# Substitutions in a minibinder against a rosid C2 domain protein

The starting design is a 94-residue minibinder that lays its fourth strand alongside a strand of its target, a C2 domain-containing protein from rosids. All structures and binding outcomes here are computed estimates, and none has been measured.

Target sequence: MAANFQTLEITVISAGNLQLNRKPISKNTSVTVRTDTNSQFRTTNMDTEGGAYPQWNEKLVLDLPTHSKSITVEVQCQTSYGVRTFATATIPASDFVGGYVPEGYLHFLSYRLRDYKGEKNGIINISVRMKVPEMYSSCESSTTVSPSMMGFPAAGNNSFGGNIAIGVPVWYGAYQKNY

Starting binder: MISTVEARNEDGEEKRVEVERDEDGRAVAARLYETDGDPDDDEEPEIEIRYNKDLPGYSDERFAQFLKARLIARGFPQLEGAESLDELLAALAA

This is the structural model for those sequences.
């Protein structure tokens, strides 16, 4: 008998080229990952330093129902009245589950983000794994970032995320250097 | 080394698929782009899949299955029978 859901570990690593009102965003941002059945969602902490190129490096754990067809990644900015979604990606569940995806494999993926009009607005970098049954995920999670590897935020964006930023085109990186 | 195939999906959308291989010929990344009209329109892909060579049992055949699944979901059902990366690219080019 198949399980009613599979556990999805998704690390929201970073985003790039985010815009608000046709300018690079400078606001604090977070990411919500949501199932299409509205059965679960999880939200990252705010990035407060990255602007248009935030880095969260935060693992989220969701139960993805077997009948789910997609998940949604929502990038949000902080306002006086809460958070406002300004860029999204809808990802088919078949990207993560199915006969082509071996159990326990860690996928490094980048997806196009779009605004509510469907216009391109940045890219999101994630890693995804179907959770392997383990006795203590917290024992495994102690390998995320150490205090020394996190670096201190004032020292820059020394994130430890497997270089997912290199998934963006070289042209994109060149423009980033100029500001 | 980048292999590139342009193809039209079942919804009539034009796509460009890139597969990047290292010096040993192993796949390291694949990218899907929208190519509707302007090749300069967007230098960022719709999807990028990166090879994780650190996982045990990873192979080009498994990478091909990952890419196949994502392409089928995006309107390329004819790829169902492809079993290797080269078969996948050939089926896209057909």
């Amino acid at each position: 008998m198949a399980a009613n859901f599979q556990t999805l570990e998704i690390t929201v690593i970073s985003a790039g080229n985010l815009q608000l009102n046709r300018k690079p965003i400078s606001k604090n941002t977070s990411v919500t990952v949501r199932t299409d059945t509205n059965s679960q969602f999880r939200t990252t902490n705010m990035d407060t330093e990255g602007g248009a190129y935030p880095q969260w490096n935060e693992k989220l754990v969701l139960d993805l129902p077997t009948h789910s067809k997609s998940i949604t990644v929502e990038v949000q900015c902080q306002t006086s009245y809460g958070v406002r979604t300004f860029a999204t990606a809808t990802i088919p569940a078949s990207d993560f589950v199915g006969g082509y995806v071996p159990e326990g494999y860690l996928h490094f993926l980048s997806y196009r983000l779009r605004d509510y009009k469907g216009e391109k607005n940045g890219i999101i970098n994630i890693s995804v794994r179907m959770k392997v049954p383990e006795m203590y995920s917290s024992c495994e999670s102690s390998t995320t970032v150490s205090p020394s590897m996190m670096g201190f935020p004032a020292a820059g964006n020394n994130s430890f995320g497997g270089n997912i930023a290199i998934g963006v085109p070289v042209w994109y990186g060149a423009y980033q250097k100029n500001y | 080394m980048i292999s590139t195939v342009e193809a039209r999906n079942e919804d009539g959308e034009e796509k460009r698929v890139e597969v990047e291989r290292d010096e040993d010929g192993r796949a390291v990344a694949a990218r899907l782009y929208e190519t509707d009209g302007d090749p300069d329109d967007d230098e960022e892909p719709e999807i990028e899949i990166r090879y994780n060579k650190d996982l045990p049992g990873y192979s080009d055949e498994r990478f091909a299955q990952f890419l196949k699944a994502r392409l089928i979901a995006r309107g390329f059902p004819q790829l169902e029978g492809a079993e290797s990366l080269d078969e996948l690219l050939a089926a896209l080019a057909a």

Binder residues Glu46, Glu48 and Arg50 pair backbone to backbone with the target's Arg112, Ser110 and Phe108. An acidic binder loop faces target Arg112 and Lys120, while the binder's first helix covers a patch that includes target Asp95, Tyr100 and His107.

Below, Asn17 and residues numbered 92 or higher belong to the target, and the rest to the binder. Each mutant is made from the best design so far, called the reference, and compared with it.

1. Loop residue Asp41 forms a salt bridge with target Lys120, and strand residue Glu48 pairs with Ser110. What do Asp41Glu and Glu48Asn do? The mutant is a far poorer predicted binder, and the model cannot place it reliably. Asparagine generally suits strands poorly and may disturb the pairing, but neither substitution is isolated here.

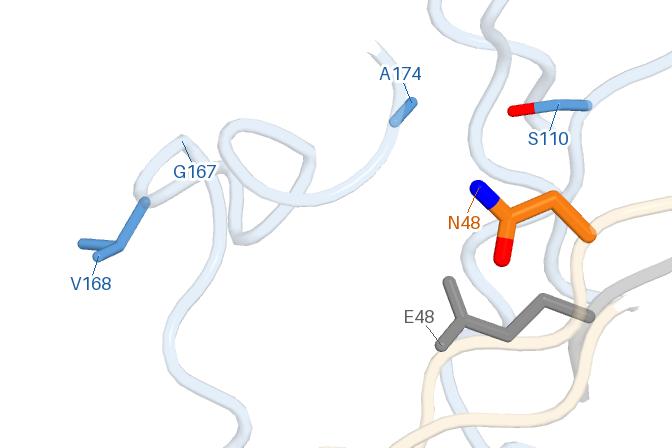
Glu48Asn is shown near target Ser110, with the old side chain gray, the new one orange and target residues blue. Throughout, dashed lines are the polar contacts of just the one model drawn; the text goes by what most predictions agree on, which may be fewer bonds.

2. Loop residue Glu44 holds target Arg112 by a salt bridge and a backbone hydrogen bond and rests against Ile123, while helix residue Arg62 grazes Pro102. How do Glu44Gln and Arg62Gln fare? They come out behind in the prediction. The binder shifts, Gln44 keeps only Ile123, and Gln62 lies against Tyr100 and hydrogen-bonds to it. Letting go of Arg112 here may outweigh that gain.

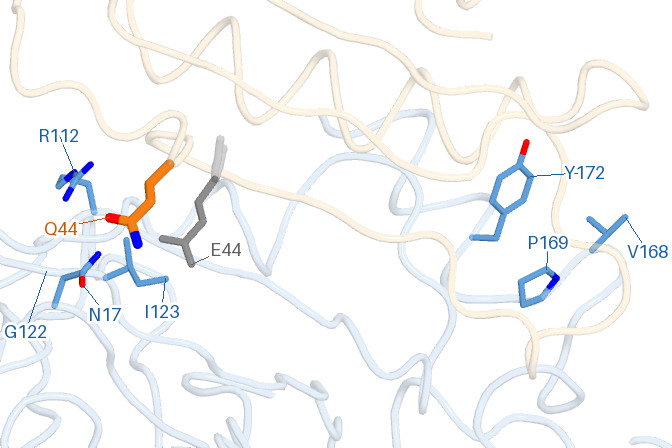
Glu44Gln is shown with target Asn17, Arg112 and Ile123.

3. Strand residue Ile47 rests on target Tyr111. What follows from Ile47Lys? The mutant is predicted to bind worse. Lys47 still meets Tyr111 and adds a salt bridge to Asp95, but the binder moves and its helix contacts rearrange, with Phe66 leaving His107 and Arg74 leaving Pro92. A branched hydrophobic side chain probably fits here better than a long charged one.

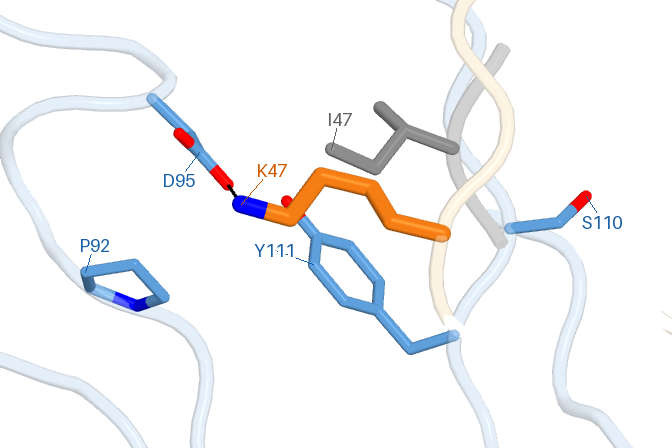
Ile47Lys is shown with target Asp95 and Tyr111.

4. Loop residue Tyr58 leans on target Tyr105. Does Tyr58His change anything? It scores about level with the reference in the prediction and is not kept. The binder shifts and His58 finds no lasting partner, suggesting that the tyrosine's contact contributes little.

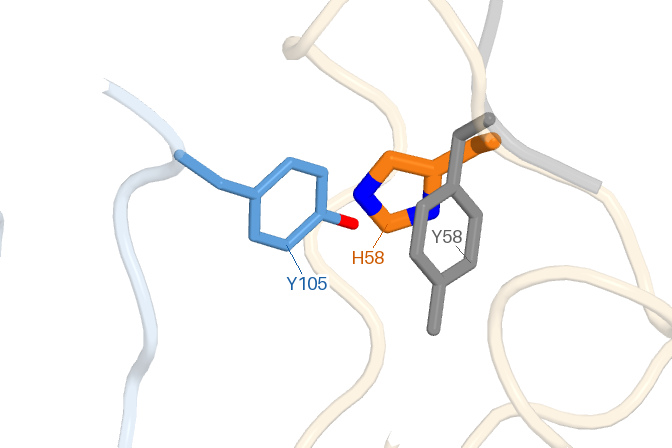
Tyr58His is shown near target Tyr105, with the old binder overlaid on the new pose.

5. In the helix, Phe66 nestles among target Val101, Pro102, Tyr105 and His107, and Ala69 touches Tyr100. What comes of Phe66Ile with Ala69Gly? By the model, this mutant is less likely to bind. In an altered pose, Ile66 reaches only Pro102 and Gly69 hardly meets Tyr100. Either the missing ring or glycine's tendency to loosen helices could be responsible.

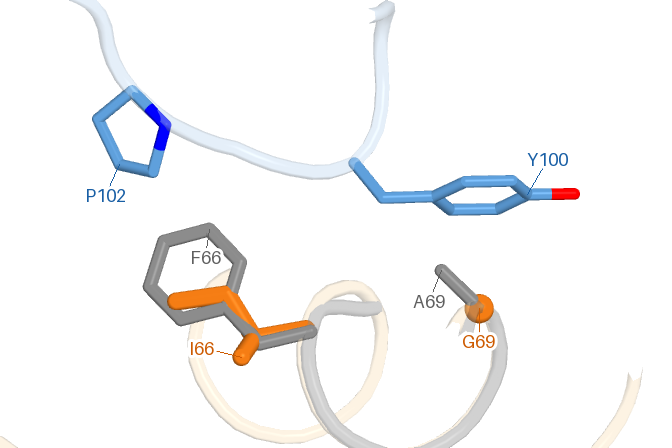
Phe66Ile and Ala69Gly are shown with target Tyr100 and Pro102, the old binder overlaid on the new pose.

6. Loop residue Leu55 contacts target Tyr105 and Leu106, while helix residue Arg70 lies against Asp95 and hydrogen-bonds to its backbone. Where do Leu55Gln and Arg70Leu leave the design? It comes out ahead in the prediction and becomes the reference. Gln55 preserves the packing and adds a hydrogen bond to the Leu106 backbone. Leu70 still touches Asp95, and binder Tyr51 now meets Tyr105 and His107. The added bond and closer packing may both help, though the credit cannot be divided.

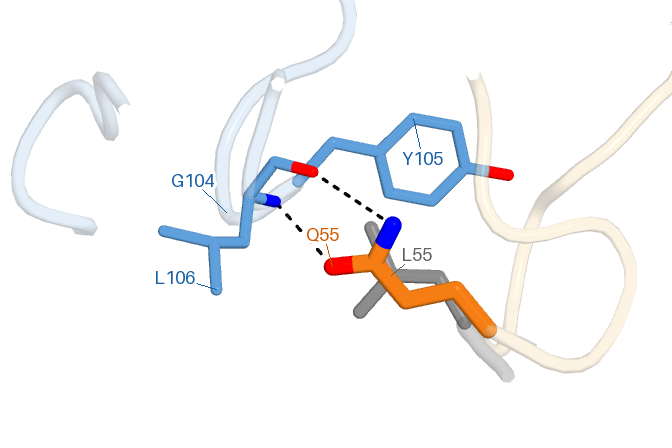
Leu55Gln is shown with target Gly104, Tyr105 and Leu106.

7. Glu44 engages target Arg112 and Ile123, and strand residue Glu46 pairs with Arg112 while forming salt bridges to it and Arg114. What is the effect of Glu44Gly and Glu46Asp? Predicted binding is about the same, so the reference stands. Asp46 retains the glutamate's contacts. Gly44 only brushes the target, but binder Glu43 takes over the backbone bond to Arg112, which may compensate.

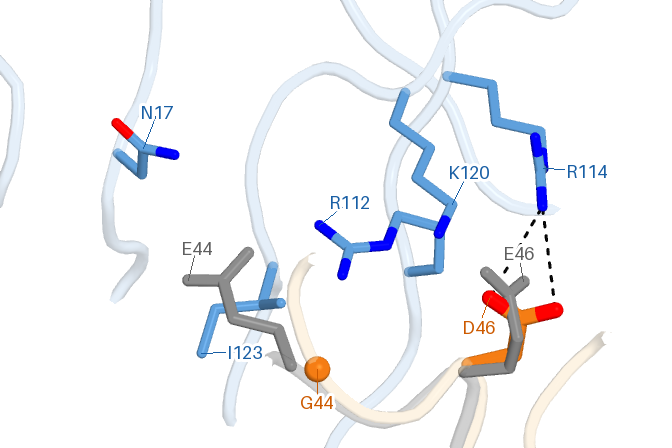
Glu44Gly and Glu46Asp are shown with target Arg112, Arg114 and Lys120.

8. Glu46 bridges to target Arg112 and Arg114, Ile47 sits on Tyr111, and helix residue Gln65 touches Tyr100. How does a mutant with Glu46Trp, Ile47Val and Gln65Val compare? It scores far below the reference in the prediction. The valines keep the old partners, but Trp46 retains only the backbone pairing, the binder shifts, and Glu44 loses its backbone bond to Arg112. Removing the acid beside the arginines is a plausible cause, although the valines may contribute.

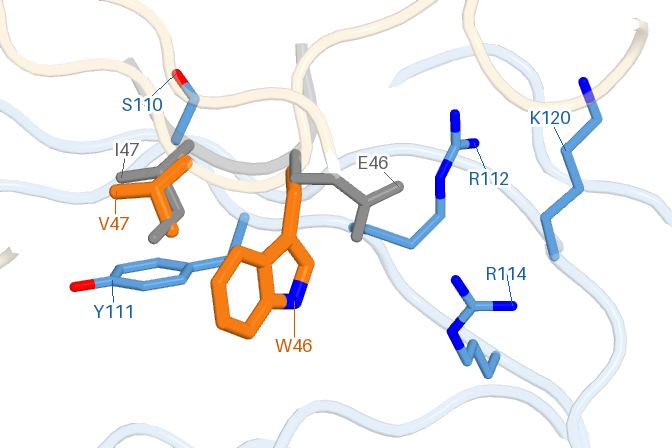
Glu46Trp and Ile47Val are shown with target Tyr111, Arg112 and Arg114.

9. In the reference, Lys15 on the second strand and loop residue Asn52 have no stable target partner, while Glu44 contacts Arg112 and Ile123. What happens with Lys15Tyr, Glu44Ala and Asn52Asp? The mutant is a better predicted binder, and all three are carried forward. Tyr15 stays unengaged, Ala44 keeps the backbone bond to Arg112, and Asp52 touches Trp171 and bonds through its backbone to Tyr105. Binder Asp42 gains hydrogen bonds to Asn17 and Lys120 and presses against Arg112, so a better-seated loop may explain the gain.

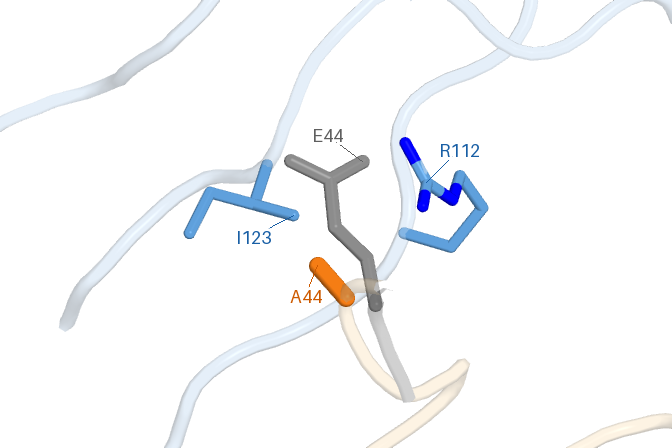
Glu44Ala is shown with target Arg112 and Ile123, the old binder overlaid on the new pose.

10. Asp42 now hydrogen-bonds to target Asn17 and Lys120 and forms a salt bridge with Arg112, which the Ala44 backbone also holds. What do Asp42Ser and Ala44Met bring? The model makes this mutant less likely to bind. The pose changes, and although Met44 keeps the backbone bond and reaches Ile123, Ser42 merely skims Arg112. Losing the aspartate's charge and hydrogen bonds seems the likelier cause.

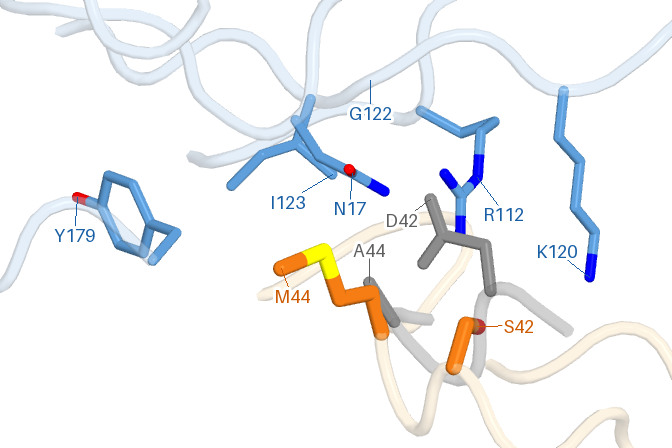
Asp42Ser and Ala44Met are shown with target Asn17, Arg112, Lys120 and Ile123.

11. Tyr58 only grazes target Tyr105 in the present reference. How does Tyr58His fare in this setting? It is predicted to bind better and becomes the reference. His58 hydrogen-bonds to Tyr105, Phe66 gains Phe96 and Ala69 gains Ser94, while some contacts lapse, including the bond from Asp52 to Tyr105. The same substitution is neutral in mutant 4, so the intervening changes probably position the polar ring to make its bond.

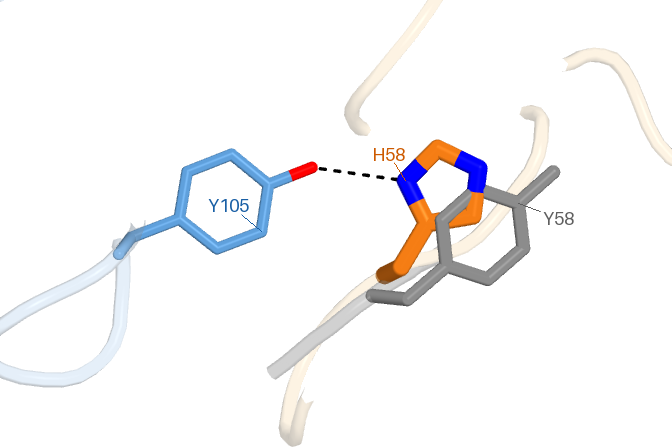
Tyr58His is shown beside target Tyr105, with the old binder overlaid on the new pose.

12. Loop residue Pro56 lightly brushes target Pro102 and Tyr105, and Phe66 sits against Phe96, Val101 and His107. What results from Pro56Ala and Phe66Tyr? The pair comes out behind in the prediction. The binder shifts and Ala56 settles against Pro102 and Tyr105, while Tyr66 hydrogen-bonds to His107 but leaves Phe96 and Val101. A hydroxyl may suit this largely hydrophobic patch poorly, though removing proline could also loosen the loop.

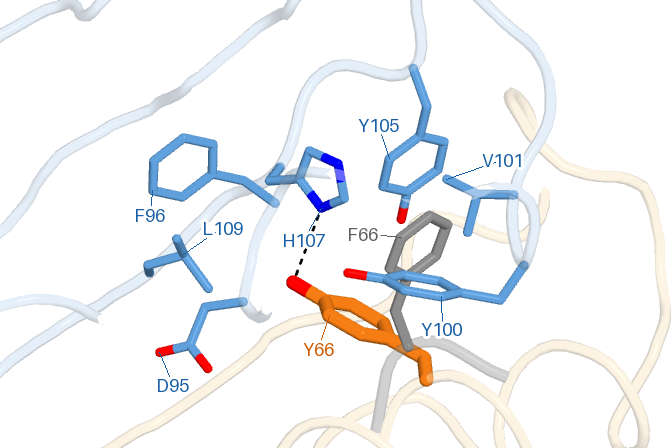
Phe66Tyr is shown with target Phe96, Val101 and His107.

13. Ala44 bonds through its backbone to target Arg112 and now touches Ile123, while Asp52 scarcely reaches Asn163. Do Ala44Leu and Asp52Asn make a difference? The prediction is roughly a tie, and neither is kept. Leu44 makes the same contacts as alanine, and Asn52 has no regular partner. The backbone probably matters more than the side chain at position 44.

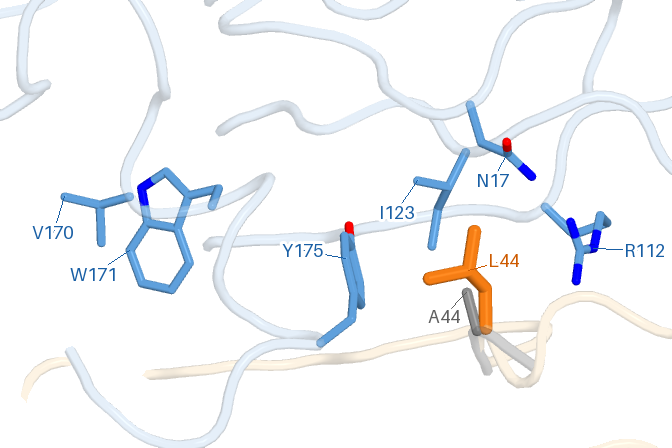
Ala44Leu is shown with target Arg112 and Ile123.

14. With Asp52 making only glancing contact with target Asn163, what does Asp52Asn do alone? By the model, the mutant is about as likely to bind, and the reference stays. Asn52 again holds nothing steadily, suggesting that the charge here is dispensable.

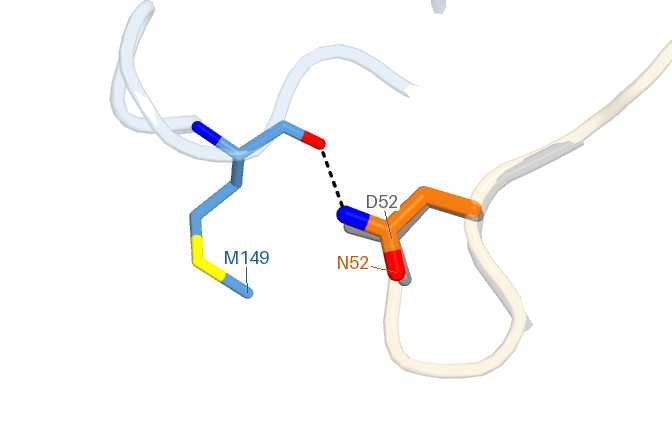
Asp52Asn is shown with target Met149, the old binder overlaid on the new pose.

15. In the acidic loop, Asp38 now forms a salt bridge with target Lys120, Asp41 has no lasting contact, and Ala44 meets Arg112 and Ile123. How do Asp38Glu, Asp41Glu and Ala44Leu compare? They leave predicted binding about unchanged and are not adopted. Neither glutamate engages the target steadily, and Leu44 adds a contact with Tyr175. Binder Asp40 picks up salt bridges to Arg112 and Lys120, so neighbouring acids can apparently stand in for one another.

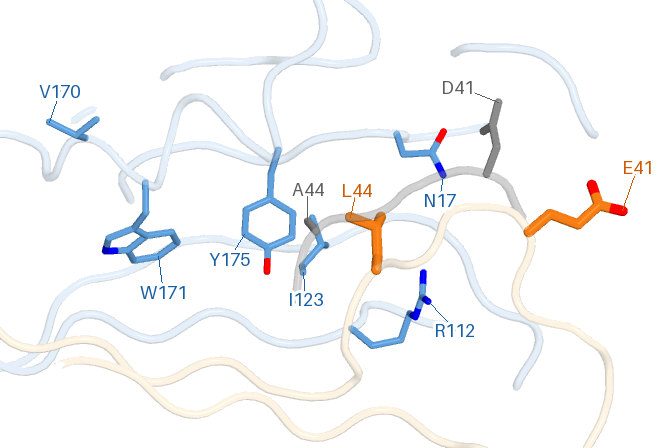
Ala44Leu and Asp41Glu are shown with target Arg112, Ile123 and Tyr175.

The best design overall is mutant 11, a far better predicted binder than the start, with a confidently modelled interface. It carries Lys15Tyr, Glu44Ala, Asn52Asp, Leu55Gln, Tyr58His and Arg70Leu.

Final binder: MISTVEARNEDGEEYRVEVERDEDGRAVAARLYETDGDPDDDEAPEIEIRYDKDQPGHSDERFAQFLKALLIARGFPQLEGAESLDELLAALAA

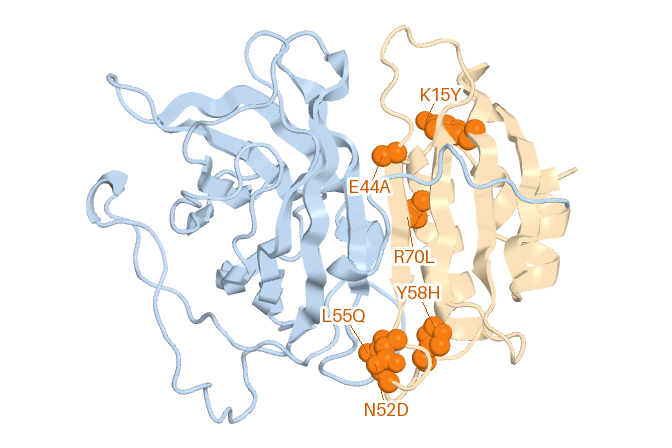
The final complex is shown with the target pale blue, the binder pale orange and the side chains that differ from the start as orange spheres.

Against this target, the predictions favor a binder strand at positions 46 to 50 paired with target Phe108 to Arg112, with hydrophobic Ile47 and Ile49 resting on Tyr111 and Leu109. They favor acids at binder positions 42 and 46, facing the basic patch of Arg112, Arg114 and Lys120. Position 44 needs no charge and accepts alanine or leucine, with the loop's backbone still holding Arg112. Around target Tyr105 and Leu106, they favor hydrogen-bonding side chains, Gln55 and, in the right setting, His58. On the helix, the preferred arrangement puts Phe66 against Phe96, Val101 and His107, with Leu70 beside Asp95 and Arg74 forming a salt bridge to it.

The predictions argue against lysine at binder position 47. With less certainty, because these changes come in combinations, they also disfavor removing the acid at 42 or 46, asparagine at 48, isoleucine or tyrosine at 66, and glycine at 69.